The binder, a nanobody, covers a stretch of β-sheet on an archaeal TATA-box-binding protein, along with the loops at its edges. Much of this surface is hydrophobic, and the target's chain ends in a long acidic tail. All structures here are computational predictions, and every outcome is computed from the modelled interface rather than measured.

Target sequence: MPRPKPHTKIENVVASVILNQRLDLDEIAATMPNVEFDPEQFPGLVYRLKKPKTATLIFNSGKMVCTGAKSEKEAKRAVHKIVKNIKEAGIEITGKPIIVVQNIVASASLGAELNLELAAMKLENTLYEPEQFPGLIYRMRDPKVVILLFGSGKLVITGAKFEPQIDEAAEKVMERLLELGVMRIPEGEDWETVEEPSKKRQPVKREQEEEEDEEDEDEE

Starting nanobody: QVQLQESGGGLVQAGGSLRLSCAASGTIFSPLIMGWYRQAPGKEREFVATIVLSDIIEYADSVKGRFTISRDNAKNTVYLQMNSLKPEDTAVYYCAVGHSARRPVEYWGQGTQVTVSS

Folding the sequences together gives this model.
């Protein structure tokens, strides 16, 4: 029976923006809704959108950081909408925004429990200190991501720059864990290992910056 | 739960230098936003410096040119190099971090005393 592919879900995309233009944050705060700016507390303006549901930091240098998007496309859409809204408020923006995805955080499930103690002994580039954190931290080199592995078979993958890296990382770590014999395959199943035509090598949570569950709820 | 521990404070003569450090624990991933704030006796806590991602850096006007913020993501640590210190820089310095643009300051350190004598 062929093994199931890991199920992945993108949870957060962080994108940086360069407008190459200074912005008057006091003017933006005075003319636009859905912004927060208190420079005595933080020098960036917080721009909240409901659709797509995001929060974006805007600095007077014209740099921005968009967070909360669920895809690269959604992050870009949010930034373009913010720029459009600023222009419509009468604030001149002459440069084209340069948008770079800086980090993608995803969750995944392998569909089988993991022996984390055994995995920590056999898998390279790991840190496992269960009294401090219940997950195994694995630093994968290609794609360059950090994966949190939990005994339930849940993963958190972070550090990706492109969406396809999420599926690649999840599949590679699953293949490696099967090779090492640390997955508890469900009874009666026989999952294929290393000889898969699509595979060879090296070959996805955690939690992350995501304590934002409550913050996301407030914006809907 | 994120915990922040500042170090490097102390007593220094005017014109001197100090380097503050703040290590974040209880988080596996580096915070999006790391920064420094200070509170002088009888005054409100005020912004000093922030670093967002690795390359968006902002300073309060009162410290610009004298202070430098940096971070080491492998150690989840933010630094504040303070040069040309003045008596007006005397304060308790606090580390702060945030994980998202929605709440740029989520967690605070316990603070470290910096005293600049004339």
């Amino acid at each position: 029976m062929p093994r199931p592919k890991p199920h992945t879900k993108i949870e957060n995309v962080v994108a940086s923006v360069i407008l190459n233009q200074r912005l008057d944050l006091d003017e933006i705060a005075a003319t636009m809704p859905n912004v927060e700016f208190d420079p005595e507390q933080f020098p960036g303006l917080v721009y909240r959108l409901k659709k797509p549901k995001t929060a974006t930091l805007i600095f007077n240098s014209g740099k921005m950081v968009c967070t909360g998007a669920k895809s690269e496309k959604e992050a870009k859409r949010a930034v373009h909408k913010i720029v459009k809204n600023i222009k419509e408020a009468g604030i001149e923006i002459t440069g084209k925004p340069i948008i770079v995805v800086q980090n993608i955080v995803a969750s995944a499930s392998l569909g089988a429990e993991l022996n984390l103690e055994l995995a920590a002994m056999k898998l390279e580039n790991t840190l496992y200190e269960p009294e401090q954190f219940p997950g195994l931290i694995y630093r994968m080199r290609d794609p360059k991501v950090v994966i949190l592995l939990f005994g339930s078979g849940k993963l958190v993958i972070t550090g990706a720059k492109f969406e396809p890296q999420i599926d690649e990382a999840a599949e590679k770590v699953m293949e490696r864990l099967l090779e090492l014999g640390v997955m508890r395959i469900p009874e009666g199943e026989d999952w294929e290992t290393v000889e898969e035509p699509s595979k060879k090598r090296q070959p996805v949570k955690r939690e992350q910056e995501e304590e934002e569950d409550e913050e996301d709820e407030d914006e809907e | 739960q994120v915990q922040l521990q500042e170090s490097g404070g102390g007593l220094v003569q005017a014109g001197g230098s100090l380097r503050l450090s703040c290590a974040a624990s209880g988080t596996i991933f580096s915070p999006l936003i790391m920064g420094w704030y200070r509170q002088a006796p009888g005054k409100e806590r005020e912004f000093v410096a922030t670093i967002v991602l690795s390359d968006i850096i902002e300073y309060a006007d009162s410290v610009k040119g004298r202070f430098t913020i940096s971070r080491d993501n492998a150690k989840n640590t933010v630094y504040l190099q303070m040069n040309s210190l003045k008596p007006e820089d005397t304060a308790v310095y606090y580390c702060a971090v945030g994980h998202s643009a929605r709440r740029p300051v989520e967690y605070w350190g316990q603070g470290t005393q910096v005293t600049v004598s004339s």

Numbering runs sequentially along each chain and follows no antibody scheme. Target residues are always marked as such, and all others are the binder's. Each variant is made from the running best and compared with it.

## A101P

What does A101P do in CDR3, where alanine rests against target A55, T56, L57 and T67 and makes a backbone hydrogen bond to the last? The substitution is computed to be unfavorable, so the starting design stays. No reliable pose emerges. Proline restricts the backbone and lacks an amide hydrogen, either of which might disturb this close fit.

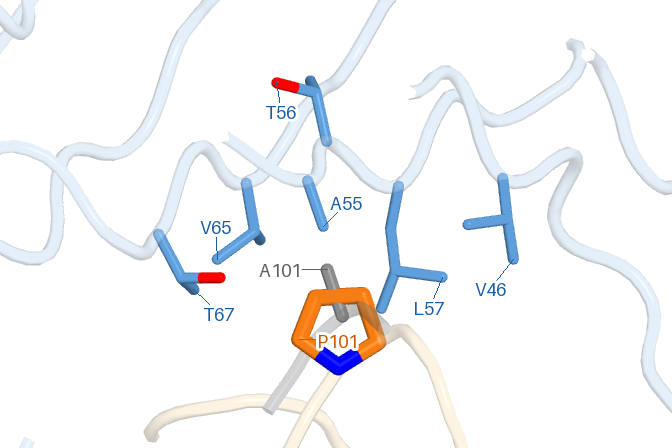
A101P near target A55, L57 and T67, with the old side chain in gray, the new one in orange and target residues in blue. Throughout, dashed lines are the polar contacts of just the one model drawn; some don't hold up in repeat predictions, and the text doesn't count them.

## T27N and H99R

Neither T27 in CDR1 nor H99 in CDR3 keeps steady contact with the target, so what comes of T27N with H99R? The pair is predicted to strengthen binding and becomes the running best. N27 grazes target F133, R99 finds no steady partner, and I28 and F29 lose some packing as the pose shifts. These contacts do not explain the gain.

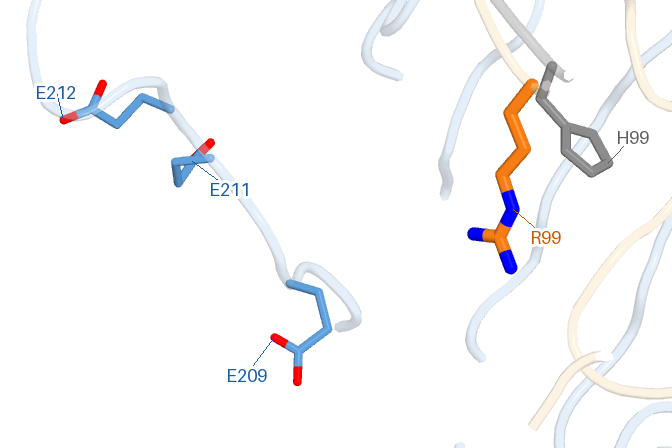
H99R with target E209, E211 and E212.

## N27D and F29E

How do N27D and F29E fare, when N27 grazes target F133 and F29 lies against target I137? Together they are predicted to weaken binding greatly and are dropped. The binder cannot be placed with confidence, plausibly because two carboxylates are costly to pull from water onto a hydrophobic patch.

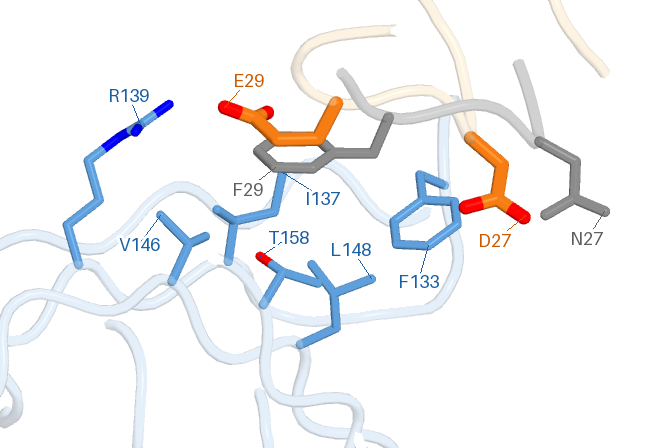
N27D and F29E with target F133, I137 and L148.

## V52M

What is the effect of V52M in CDR2, where valine sits against target L57 and V65? This is computed to be highly unfavorable, and valine stays. Although there is no dependable pose to inspect, both side chains are hydrophobic, which suggests that methionine's length or shape is the difficulty.

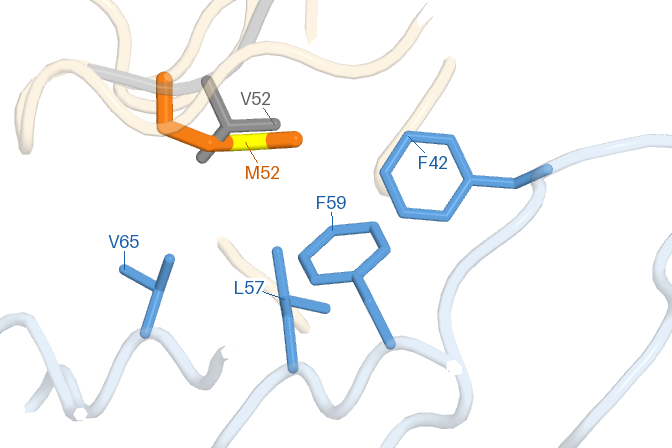
V52M among target F42, L57, F59 and V65.

## N27R and A101E

What about N27R, at the edge of target F133, with A101E, where alanine meets target A55, T56, L57 and T67? Predicted binding weakens sharply, and neither is kept. The pose is uncertain. A charged side chain in alanine's snug site is a likely cause, though N27R may contribute.

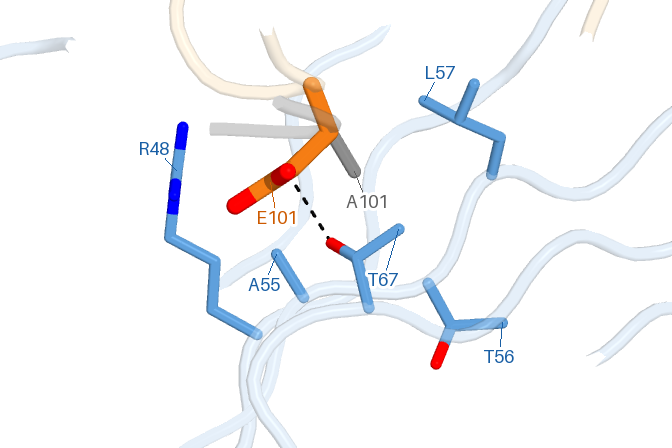
A101E with target R48, A55, L57 and T67.

## G26I and E58S

G26 in CDR1 skims target Q132 and F133, while E58 in CDR2 lies on target P43 and F59, so what follows from G26I with E58S? The pair is computed to be highly favorable and is carried forward. In a shifted pose, I26 still only skims the same residues, S58 keeps target P43, and T50 loses it. A101 regains its backbone hydrogen bond to target T67. Removing a charge from a nonpolar patch may help, as may adding a hydrophobic side chain near an aromatic ring, but the effects cannot be separated.

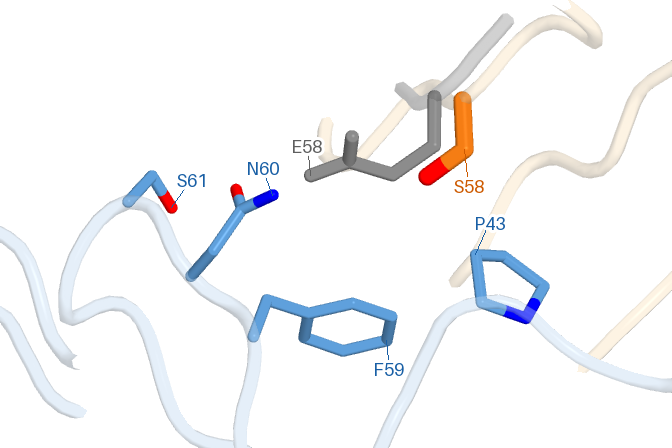
E58S beside target P43 and F59.

## F29D and V105F

What happens with F29D, where the ring now lies on target I137, V146 and L148, and V105F, where CDR3 brushes target Q41 and F42? The variant is predicted to weaken binding substantially and is set aside. D29 hydrogen bonds to target T158 and F105 leans on target F42, but the pose moves and L32 leaves target V65. The new contacts may not repay the lost hydrophobic packing.

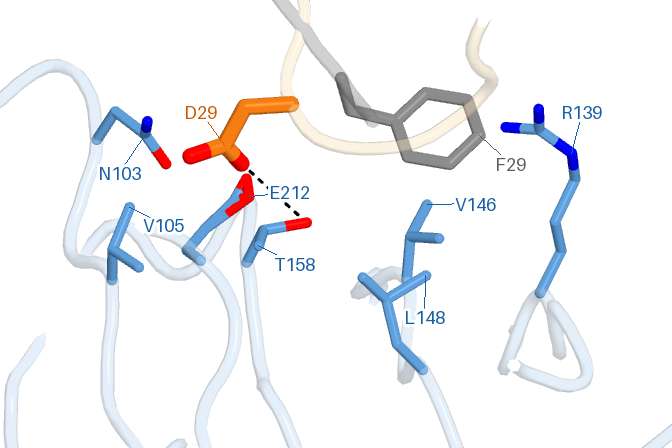
F29D with target V146, L148 and T158.

## S100R

How does S100R affect CDR3, where serine lightly touches target T67? It is predicted to strengthen binding, giving a new running best. R100 just reaches target E219 in the tail. The pose shifts, costing L32 and A101 some contacts and bringing R102 near the like charge of target K53. Attraction to the acidic tail may outweigh those costs, though such a tail is probably mobile.

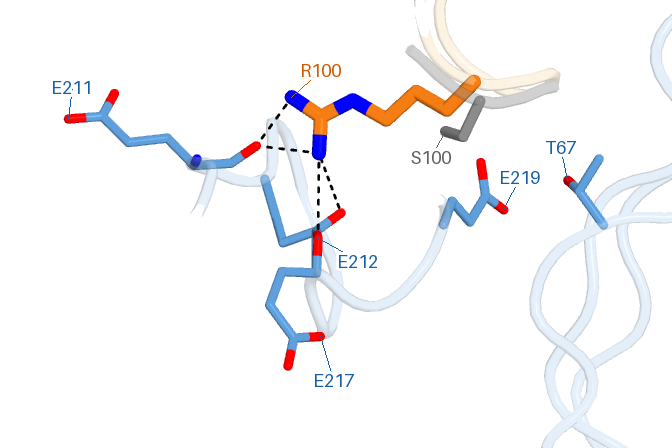
S100R with target T67, E217 and E219.

## R100V

With that arginine just reaching target E219, what does R100V do? The computed effect is strongly unfavorable, so arginine remains. V100 settles on target A55 and L57 and makes a backbone hydrogen bond to target R48, while A101 loses target A55, L57 and T67. Valine appears to displace its neighbor as well as giving up the charge.

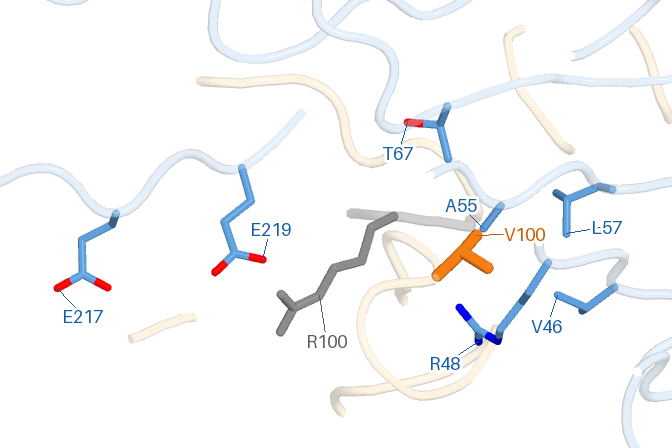
R100V with target R48, A55, L57 and E219.

## R99Y and A101W

What comes of R99Y, where arginine now brushes target E210 and E219, together with A101W, where alanine rests on target A55, L57 and T67? Binding is predicted to weaken greatly, and both are discarded. No trustworthy pose results. Tryptophan is probably too large for the site, although the charge at 99 is lost too.

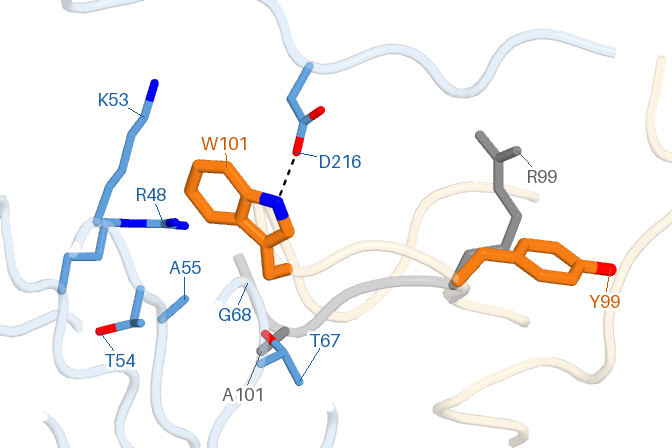
R99Y and A101W with target R48, A55, T67 and D216.

## R100G

How does the design respond to R100G, which removes the side chain that grazes target E219? The substitution is computed to be very unfavorable and is not kept. G100 lies loosely by target R48, A55 and T67. A101 gains a backbone hydrogen bond to target R48 but slips off target A55 and L57. As with valine, lost charge and a rearranged loop may both matter.

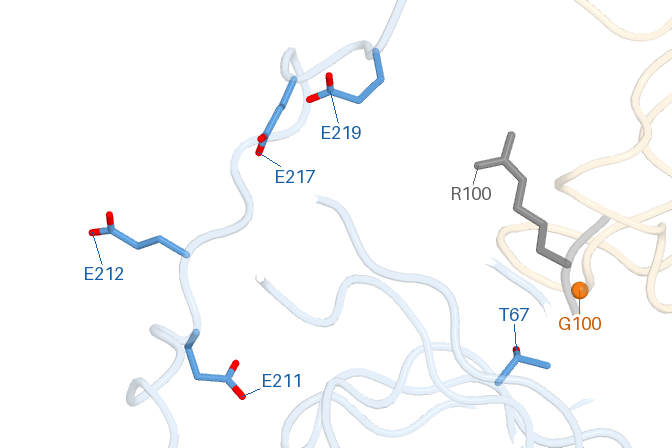
R100G with target T67, E217 and E219.

## R99S

What does R99S do on its own, given arginine's light contact with target E210 and E219? It is predicted to weaken binding, leaving the running best unchanged. Serine still skims the tail, at target E219 and E220, which suggests that arginine's charge counts for more than simple proximity.

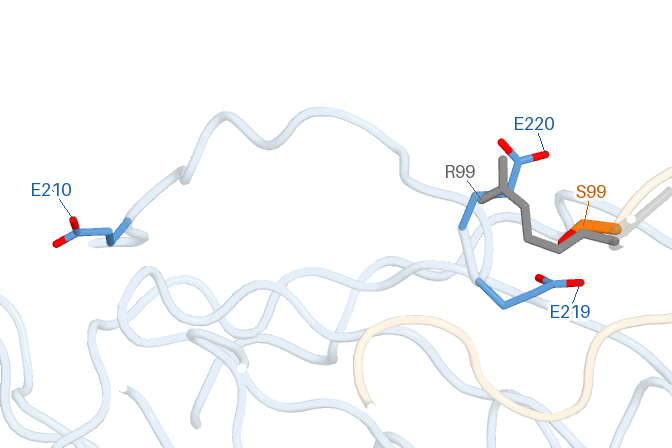
R99S near target E210, E219 and E220.

## T50D and S58F

In CDR2, T50 rests on target F42 and S58 on target P43, so how do T50D and S58F fare? The combination is computed to be highly unfavorable and is dropped. The binder adopts a different pose, with D50 on target F133 and F58 on target P134 and F150. Added charge, added bulk or both may drive CDR2 from its former site.

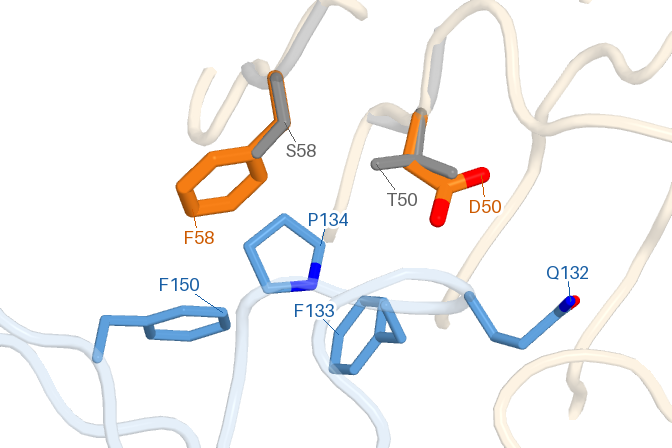
T50D and S58F with target F133, P134 and F150, the old binder laid onto the new pose.

## I26L

What is the effect of I26L, now that isoleucine sits against target Q132 and F133? Predicted binding is essentially unchanged, and isoleucine stays. Leucine makes no steady contact, and R102 is no longer close to target K53. Either the packing at 26 contributes little, or reduced repulsion offsets its loss.

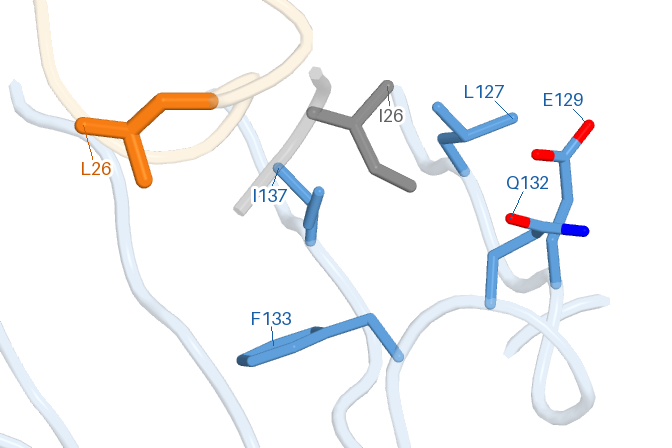
I26L beside target Q132 and F133.

## R99G

What happens with R99G, where arginine skirts target E210 and E219? This variant is predicted to weaken binding markedly and is rejected. G99 grazes target T67 in a shifted pose. L32 regains target V65, but V52 loses target L57, and A101 loses target L57 and T67. Glycine may loosen CDR3 besides removing the charge, which would explain why it costs more than serine.

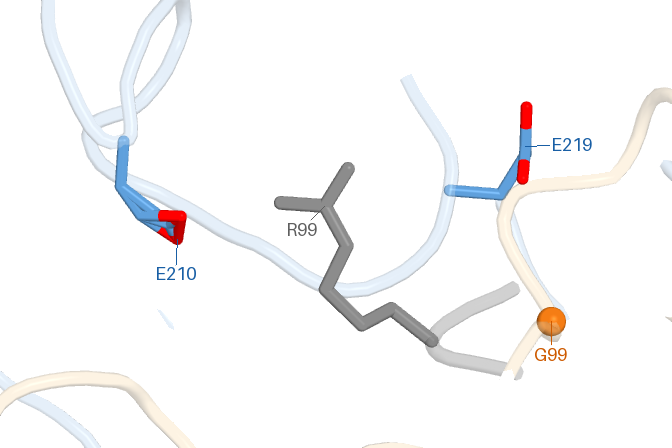
R99G with target E210 and E219.

## R102L

R102 in CDR3 lies against target R48 and D216, makes a backbone hydrogen bond to the former and sits near target K53, so what does R102L do? It is computed to be strongly unfavorable, and arginine is retained. Leucine meets target R48 and A55, but the hydrogen bond and tail contact disappear, and A101 leaves target T67. Those interactions seem worth more than relief from a nearby like charge.

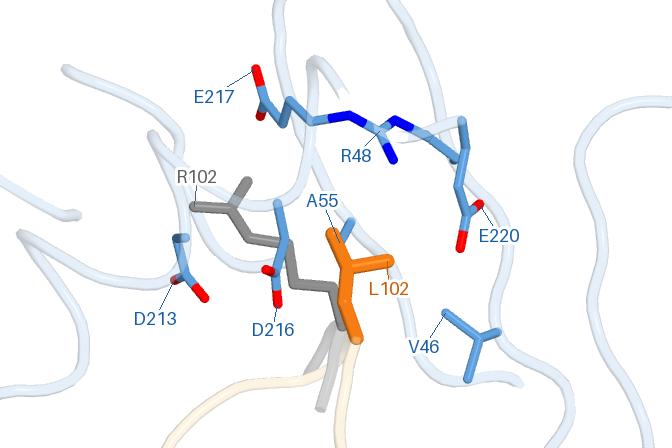
R102L with target R48, A55 and D216.

## N27T and R99D

What follows from N27T, where asparagine now rests on target F133, with R99D, where arginine brushes target E210 and E219? Predicted binding weakens severely, so neither is adopted. The model gives no reliable placement. Repulsion between aspartate and the tail would fit the other results at 99, but N27T may share the blame.

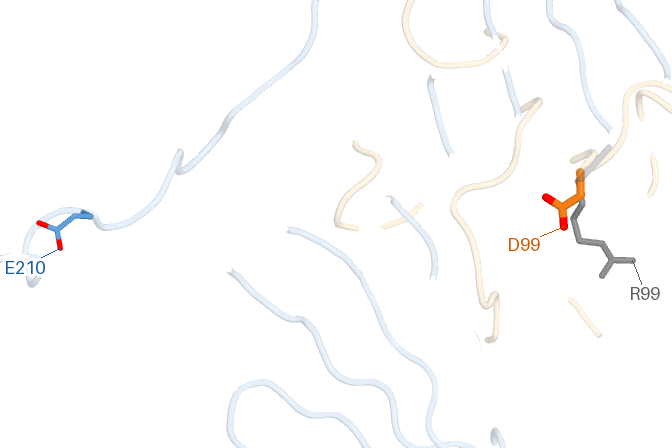
R99D with target E210.

## D55T and R99K

How does D55T, where CDR2 grazes target K63, combine with R99K, where arginine lightly touches target E210 and E219? The pair is computed to be very unfavorable and is not carried forward. T55 still grazes target K63, and K99 forms a salt bridge with target E210. The contacts do not account for the loss, and neither substitution can be singled out.

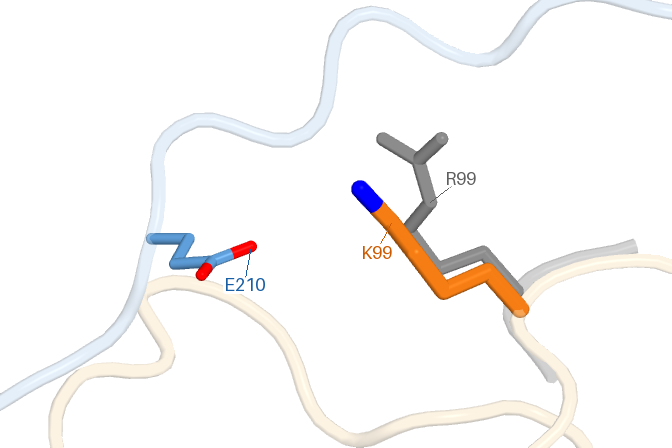
R99K with target E210.

## What the predictions favor

The best design overall carries G26I, T27N, E58S, H99R and S100R. It is predicted to bind much more strongly than the start, with a confidently modelled interface.

Final nanobody: QVQLQESGGGLVQAGGSLRLSCAASINIFSPLIMGWYRQAPGKEREFVATIVLSDIISYADSVKGRFTISRDNAKNTVYLQMNSLKPEDTAVYYCAVGRRARRPVEYWGQGTQVTVSS

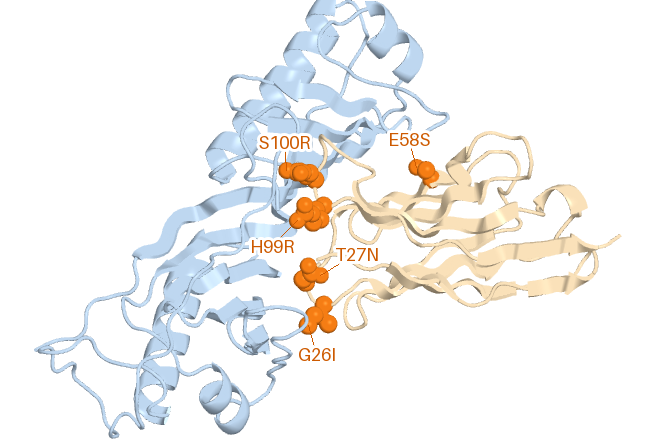
The whole final complex, with the target in pale blue, the binder in pale orange and side chains that differ from the start as orange spheres.

The predictions favor a closely fitted hydrophobic center. I33, V52, L53, I56, A101 and P104 cover the surface around target F42, L57, F59 and V65. Framework residues Y37 and F47 add packing and hydrogen bonds to the backbone of the target loop from E40 to P43. Compact side chains appear to suit 52 and 101, and small neutral ones 50 and 58. In CDR1, the predictions favor phenylalanine at 29 and asparagine at 27, with either isoleucine or leucine at 26. The evidence for 27, 29, 50 and 58 comes only from paired substitutions.

Toward the acidic tail, the predictions favor arginine at 99, 100 and 102, even though the first two make little direct contact. They argue against acidic side chains on the hydrophobic patches, methionine at 52, proline or bulk at 101, and glycine at 99 or 100. A new hydrogen bond or salt bridge is not enough to recommend a variant, since several that gain one are predicted to bind far more weakly.